# Reviewing a nanobody against the Agrobacterium fabrum SSB domain

Target, the SSB domain of single-stranded DNA-binding protein from Agrobacterium fabrum: VNKVILIGNVGADPEIRRTQDGRPIANLRIATSETWRDRNSGERKEKTEWHTVVVFNEGLCKVVEQYVKKGAKLYIEGQLQTRKWQDQTGNDRYSTEIVLQGFNSTL

Starting nanobody: QVQLQESGGGLVQAGGSLRLSCAASGSIDTAYGLDWDRQAPGKQRELVATIYYNGYTEYADSVKGRFTISRDNAKNTVYLQMNSLKPEDTAVYYCNANYADEDYNFEDYWGQGTQVTVSS

The predicted pose of the binder on its target:
Amino acid sequence: VNKVILIGNVGADPEIRRTQDGRPIANLRIATSETWRDRNSGERKEKTEWHTVVVFNEGLCKVVEQYVKKGAKLYIEGQLQTRKWQDQTGNDRYSTEIVLQGFNSTL
Amino acid sequence: QVQLQESGGGLVQAGGSLRLSCAASGSIDTAYGLDWDRQAPGKQRELVATIYYNGYTEYADSVKGRFTISRDNAKNTVYLQMNSLKPEDTAVYYCNANYADEDYNFEDYWGQGTQVTVSS
Repeated sequence: VNKVILIGNVGADPEIRRTQDGRPIANLRIATSETWRDRNSGERKEKTEWHTVVVFNEGLCKVVEQYVKKGAKLYIEGQLQTRKWQDQTGNDRYSTEIVLQGFNSTL
Repeated sequence: QVQLQESGGGLVQAGGSLRLSCAASGSIDTAYGLDWDRQAPGKQRELVATIYYNGYTEYADSVKGRFTISRDNAKNTVYLQMNSLKPEDTAVYYCNANYADEDYNFEDYWGQGTQVTVSS
């Protein structure tokens, strides 16, 4: 099973890109936070993780474009995917992304 | 920087099959998507088939069930299998490779095209 569920806050206004045939891609950064009590001091601690979320679904991209802004709290369901790409120096690079595509995705 | 060369076009009778090939001068396993487009005389270019980096495919409604896109990364080649050809499939077929950087800035490369003619 490959399913990722996140509840978090959008860190910057989403960026919308388009393929040459006009299909949209929305790129989001989502922050999730964890709070716990420090075992040594008893103090509350917080850790924030950042996630790259990519929306390929055209309908969801319209929702993102219209309604999602920096600070928005989102519930998402998607898939973990690693995309291989080549940088300007010819080296292979890998980006791990949470992808919202197809019918099994929720935003 | 990537050069694409289509082959496999030609004249075929309606109901027949052709397989188009598109050879790339560079790696296609780093491409975001690989497309086949076509343009008939007097008509606008239309997207026929797409295969994405993650294996998903999309087809124009007019070709669903008849055409299949595939890729062979080891040979840097993308294919279009065209079955049950109709005269309305007559067009110049173009191969396109689109590459995305980390932020999805796209760069596209196009082939020169190959003619497919379907006689009735």

The site lies mostly on the target's strands. It mixes basic residues (R17, R23, R83, K84) with hydrophobic ones (I25, V54, W85, V99) and the acidic E97, while loops contribute Q20, D21, F56 and Q101. All three CDRs of the starting nanobody touch it.

Structures and changes in binding are computed predictions, and none is measured at the bench. Numbering runs sequentially along each chain, with no antibody scheme. Each variant is made from, and compared with, the working design, meaning the best so far.

## Variant 1

With E to G at position 58 (CDR2) and D to Y at position 101 (CDR3), the design scores far below the start. Binder E58 forms a salt bridge with target R23, while binder D101 lies against target W85 and makes a backbone hydrogen bond to target R83. The variant has no reliable predicted pose, so the cause remains open.

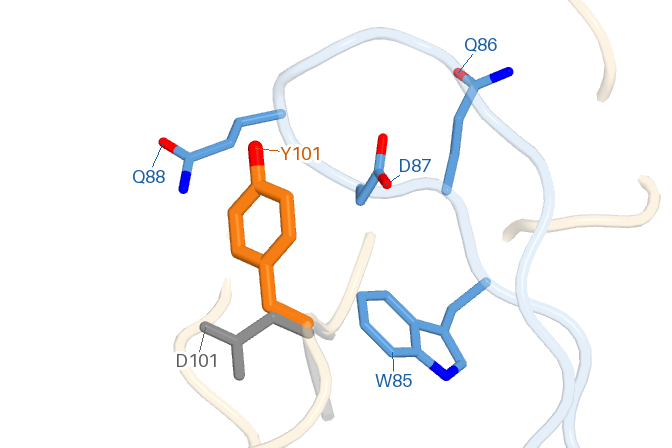
D to Y at position 101, with the old side chain in gray, the new one in orange and target W85, Q86, D87 and Q88 in blue. Dashes in these pictures mark polar contacts in a single prediction; the description keeps to bonds found in a majority of the models.

## Variant 2

D to Y at position 29 (CDR1) makes the modelled interaction stronger, and this becomes the working design. Tyrosine gives up the salt bridge to target K84 but still rests against it. A ring may suit the lysine's aliphatic stem, though the contacts do not clearly explain the gain.

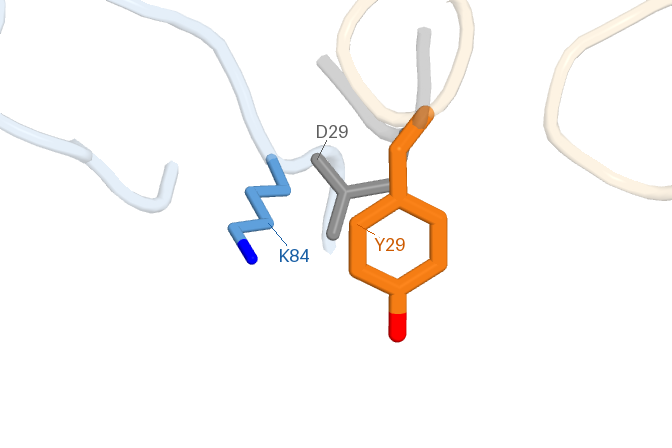
D to Y at position 29, beside target K84.

## Variant 3

Combining Y to W at position 29, Y to S at position 52 (CDR2) and E to Q at position 102 (CDR3) underperforms badly in silico. In the working design, Y29 touches target K84, Y52 meets target R23 and F56, and E102 meets target W85. The variant cannot be placed with confidence, and no single substitution can be blamed.

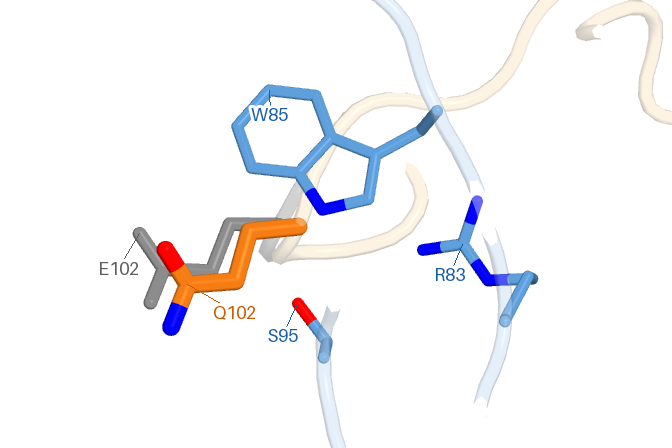
E to Q at position 102, near target R83, W85 and S95.

## Variant 4

T to Y at position 50 (CDR2) scores below the working design. The ring still touches target R23, but threonine's hydrogen bond to it disappears. That arginine also trades its salt bridge with binder D35 for one with binder E58, suggesting that the added bulk displaces it.

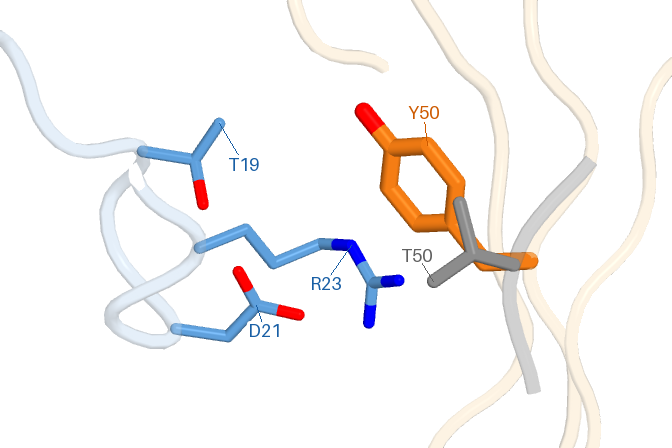
T to Y at position 50, with target T19, D21 and R23.

## Variant 5

After Y to F at position 56 (CDR2) and F to E at position 106 (CDR3), the modelled interaction gets much weaker, with no dependable pose. The first removes a hydroxyl that bonds to target Q79. The second puts a charge in place of a ring lying on target R17, R18, T19 and I25. Either could be costly.

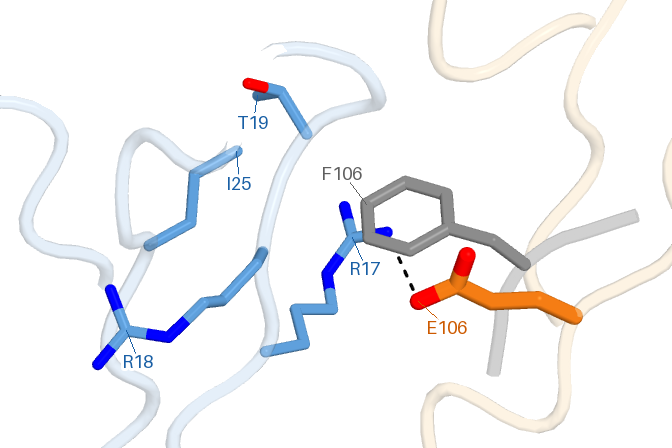
F to E at position 106, among target R17, R18, T19 and I25.

## Variant 6

E to F at position 102 underperforms in silico. Phenylalanine keeps the contact with target W85 and reaches target S95, but binder T50 and N98 each lose an interaction with target R23. Those losses may outweigh the extra local packing.

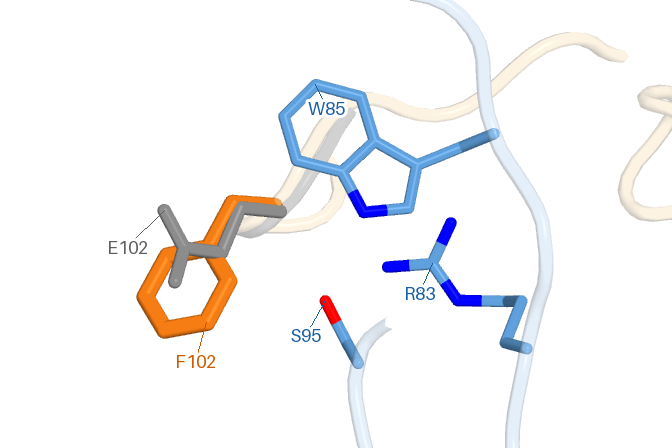
E to F at position 102, near target R83, W85 and S95.

## Variant 7

Together, Y to H at position 32 (CDR1) and N to D at position 105 (CDR3) score above the working design, and both are carried forward. Histidine keeps contact with target F56 and adds target I25. Aspartate turns a hydrogen bond to target R17 into a salt bridge. That charge pairing is a plausible source of the gain, but neither substitution is tested alone.

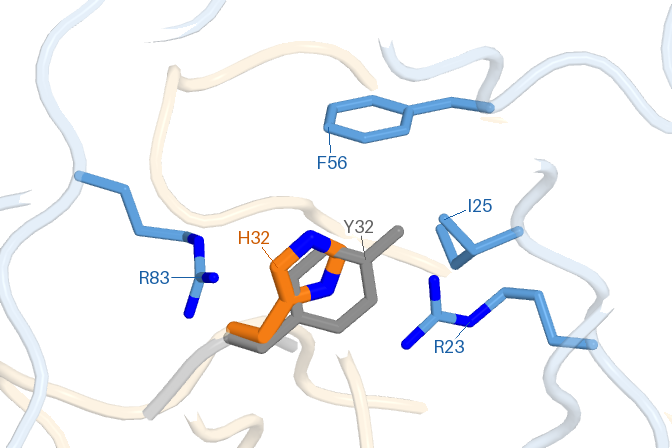
Y to H at position 32, with target R23, I25, F56 and R83.

## Variant 8

Y to N at position 52, A to Q at position 100 (CDR3) and D to G at position 105 leave the modelled interaction far weaker. They remove a ring from target R23 and F56, add bulk where the binder's backbone bonds to target R83, and delete the charge paired with target R17. The resulting pose is too uncertain to interpret.

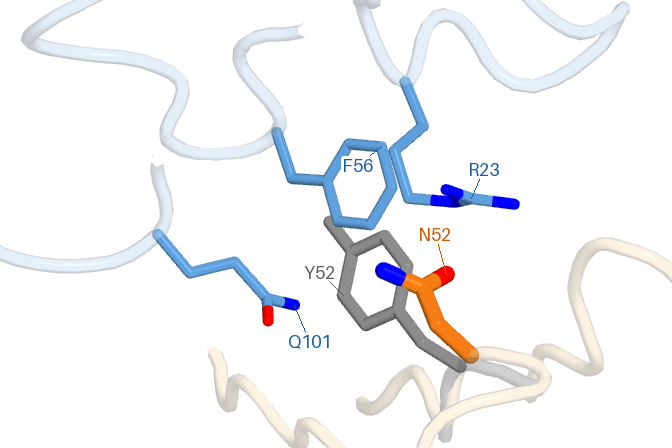
Y to N at position 52, laid onto the earlier design's pose, with target R23, F56 and Q101.

## Variant 9

A design with Y to V at position 52 and A to D at position 100 scores far below the working design and finds no convincing pose. The ring against target R23 and F56 is again missing. An acid near target R83 might look attractive, but binder A100 bonds to it through the backbone, so a side-chain charge need not help.

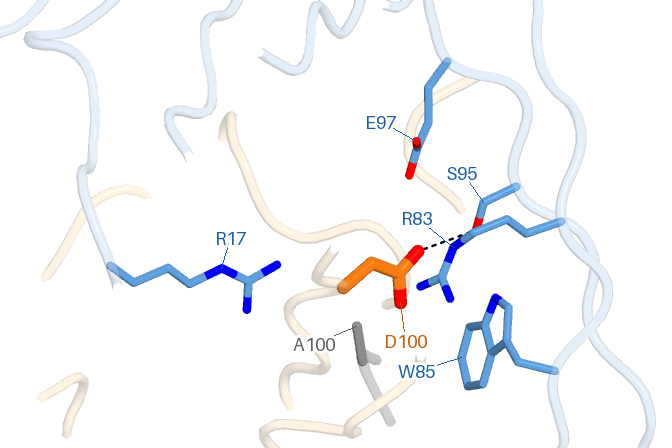
A to D at position 100, with target R17, R83, W85 and E97.

## Variant 10

Y to D at position 29, H to Y at position 32 and N to F at position 54 (CDR2) outperform the working design in silico, and all are kept. The first two restore starting residues. Binder D29 regains its salt bridge with target K84, while binder Y32 leaves target F56, lies against target I25 and R83, and hydrogen-bonds to target E97.

At position 54, hydrogen bonds to target Q81 and Q101 give way to a ring resting on target F56, Q81 and V99, a largely hydrophobic patch that plausibly suits it. Binder Y53 also shifts its hydrogen bond from target Q81 to E97. The credit belongs to the combination.

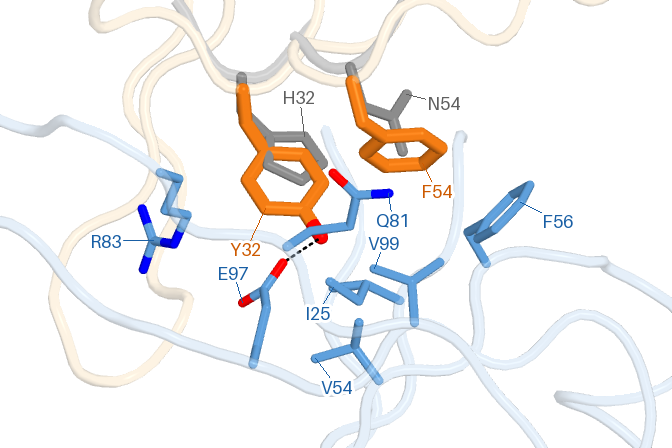
H to Y at position 32 and N to F at position 54, with target I25, F56, Q81, R83, E97 and V99.

## Variant 11

The modelled interaction gets much weaker with T to I at position 50. Where threonine sits against target R23, isoleucine hardly reaches it, and binder D35 loses its salt bridge to that arginine. A larger, nonpolar side chain seems to fit this charged corner poorly.

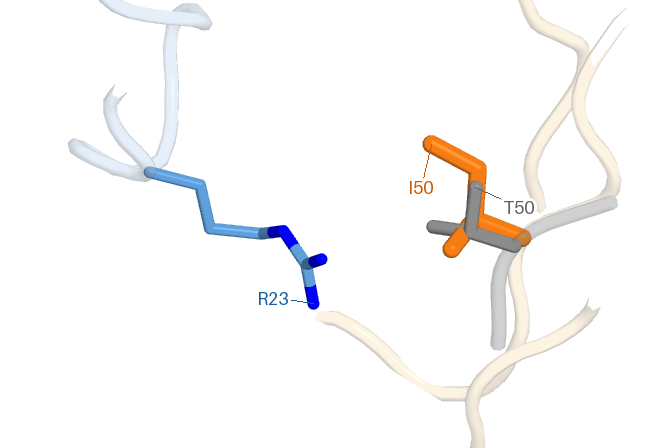
T to I at position 50, beside target R23.

## Variant 12

T to Y at position 50, now in the newer working design, underperforms in silico. Contact with target R23 remains, but as in variant 4 the arginine switches from binder D35 to E58. It also loses its hydrogen bond with binder N98. The repeated pattern suggests there is little spare room here.

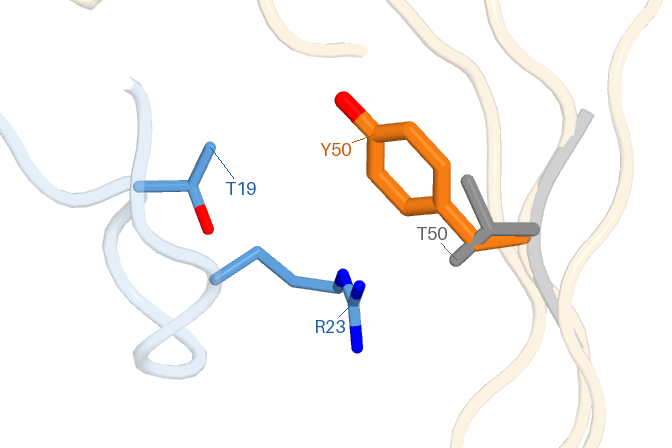
T to Y at position 50, with target T19 and R23.

## Variant 13

Y to V at position 32 scores about level with the working design and is not adopted. Valine keeps contact with target R83 and gains target F56, but loses target I25 and the hydrogen bond to target E97. Binder Y104 picks up contacts with target F56 and R83, which may compensate.

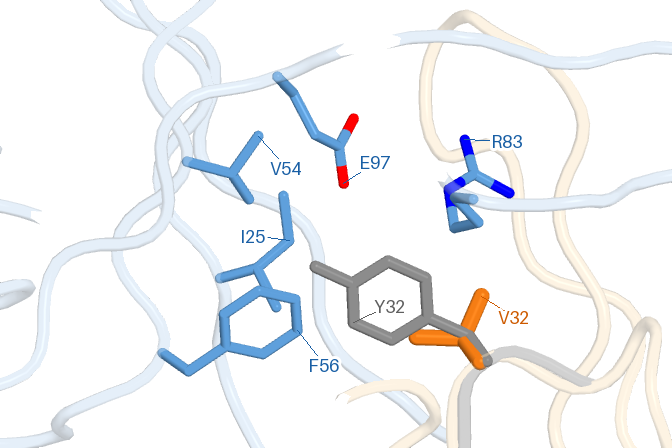
Y to V at position 32, among target I25, V54, F56, R83 and E97.

## Variant 14

Pairing F to P at position 54 with N to F at position 98 (CDR3) weakens the modelled interaction. Proline still meets target F56 and Q81 but no longer reaches target V99. Binder F98 stays against target T19 yet cannot make asparagine's hydrogen bond to target R23. Either loss could contribute.

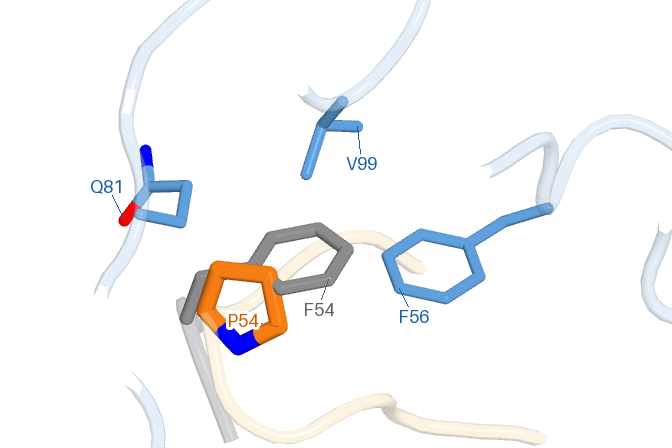
F to P at position 54, with target F56, Q81 and V99.

## Variant 15

With Y to F at position 53 (CDR2), plus Y to D at position 104 and D to S at position 108 (both CDR3), the design underperforms severely in silico. Both tyrosines lose the hydroxyls that bond to target E97, and position 104 brings an acid toward that acid. Also gone is binder D108, which touches target T19 and Q20. No trustworthy pose emerges to separate these effects.

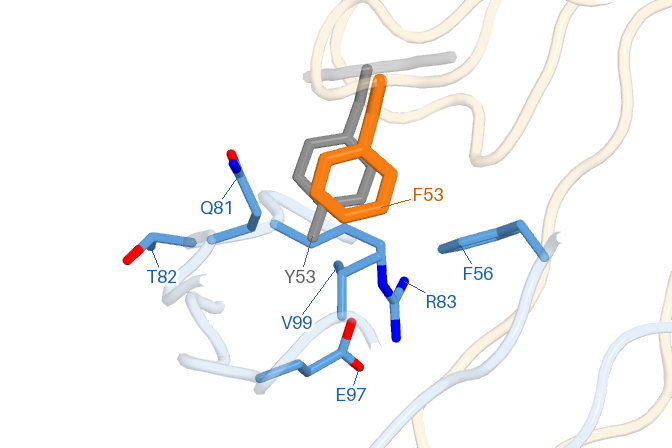
Y to F at position 53, near target F56, Q81, R83 and E97.

## Variant 16

Y to E at position 104 with F to H at position 106 scores far below the working design. Binder Y104 covers target I25, N27, T52 and V54 and bonds to target E97. Glutamate packs only against target N27, and its new salt bridge with target R83 brings it close to the like charge of target E97. Histidine hydrogen-bonds to target R17 but gives up target T19 and I25. The new polar contacts apparently cannot replace the lost packing.

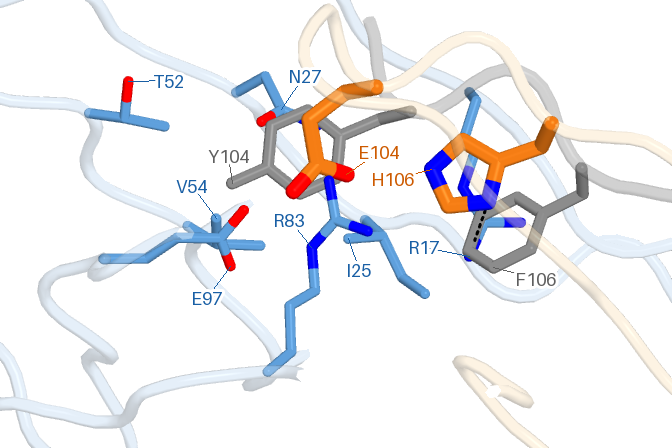
Y to E at position 104 and F to H at position 106, with target R17, I25, N27, R83 and E97.

## Variant 17

On its own, Y to H at position 52 makes the modelled interaction weaker. The smaller ring keeps target F56 but loses target R23. Tyrosine's reach may matter, although variant 13 loses the same contact without penalty, so this explanation is incomplete.

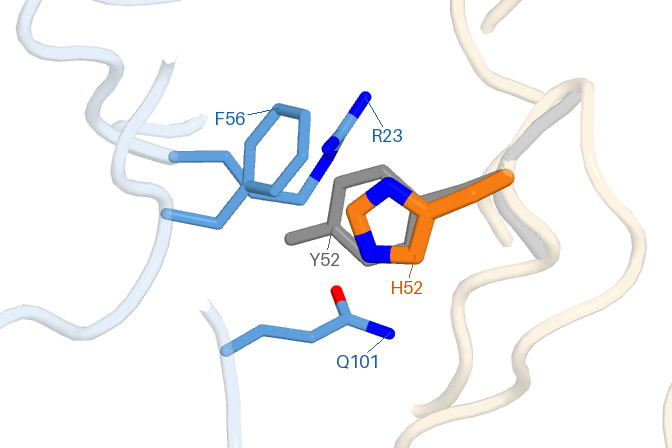
Y to H at position 52, with target R23, F56 and Q101.

## Variant 18

D to E at position 35 (CDR1), Y to H at position 52 and D to E at position 101 underperform by a wide margin in silico. Binder E101 preserves the contacts with target R83 and W85. Target R23, however, loses its salt bridge with binder position 35 and its packing with positions 50 and 52, while pairing with binder E58. That disruption is the likelier cause.

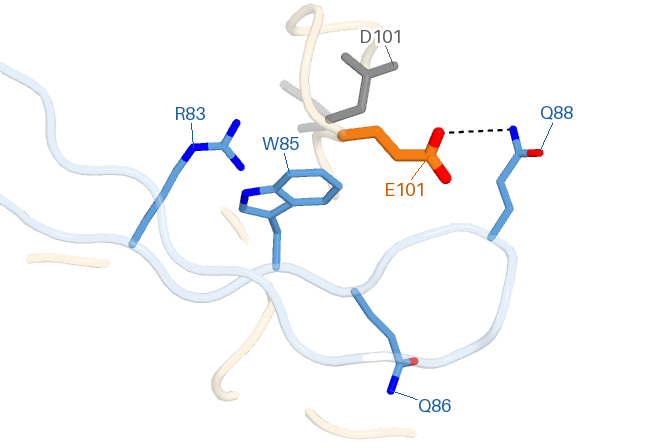
D to E at position 101, near target R83, W85, Q86 and Q88.

## Variant 19

Y to R at position 104 scores far below the working design. Arginine forms a salt bridge with target E97 and a backbone hydrogen bond to target R17, and still touches target N27 and V54. It loses target I25 and T52, however, and sits near the positive target R83. Read with variant 16, this suggests that either charge meets a repulsive neighbour where a neutral ring fits well.

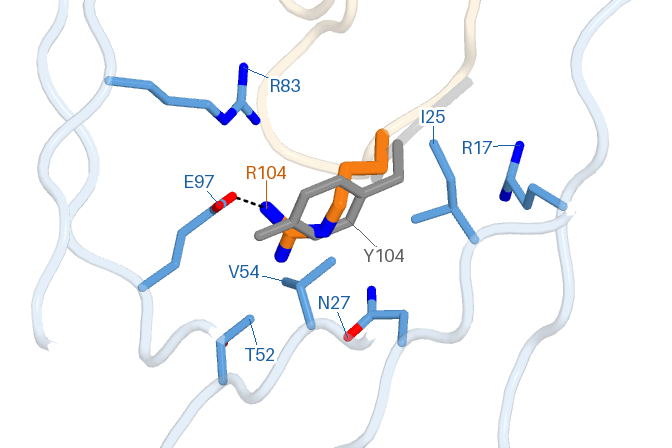
Y to R at position 104, with target R17, N27, V54, R83 and E97.

## The final design

The best design is variant 10, which scores far above the start and has a confidently predicted interface. Its net substitutions are N to F at position 54 and N to D at position 105.

Final nanobody: QVQLQESGGGLVQAGGSLRLSCAASGSIDTAYGLDWDRQAPGKQRELVATIYYFGYTEYADSVKGRFTISRDNAKNTVYLQMNSLKPEDTAVYYCNANYADEDYDFEDYWGQGTQVTVSS

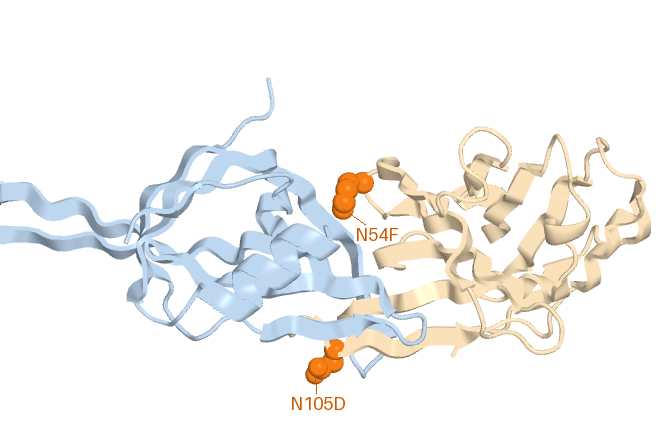
The final complex, with the target in pale blue, the binder in pale orange and side chains that differ from the start as orange spheres.

## What this target wants

The predictions favor neutral aromatic side chains across the strands. The clearest case is binder Y104, which covers target I25 and V54 and bonds to target E97, followed by binder Y52, against target R23 and F56. Phenylalanine appears to suit position 54, by target F56 and V99, and position 106, by target T19 and I25, though both are changed only in combinations.

Around these rings, the favored design pairs binder D105 with target R17 and binder D35 with target R23, keeps the small, polar T50 beside the latter pair, and holds target R83 through the backbone of binder A100 and D101. Binder positions 29 and 32 are more permissive, accepting D or Y and Y, H or V respectively.

The predictions disfavor a charge at position 104, larger side chains at position 50, smaller ones at position 52 and phenylalanine at position 102. They also argue against disturbing the salt bridge from binder D35 to target R23, or giving up broad aromatic packing to gain a new charge pair.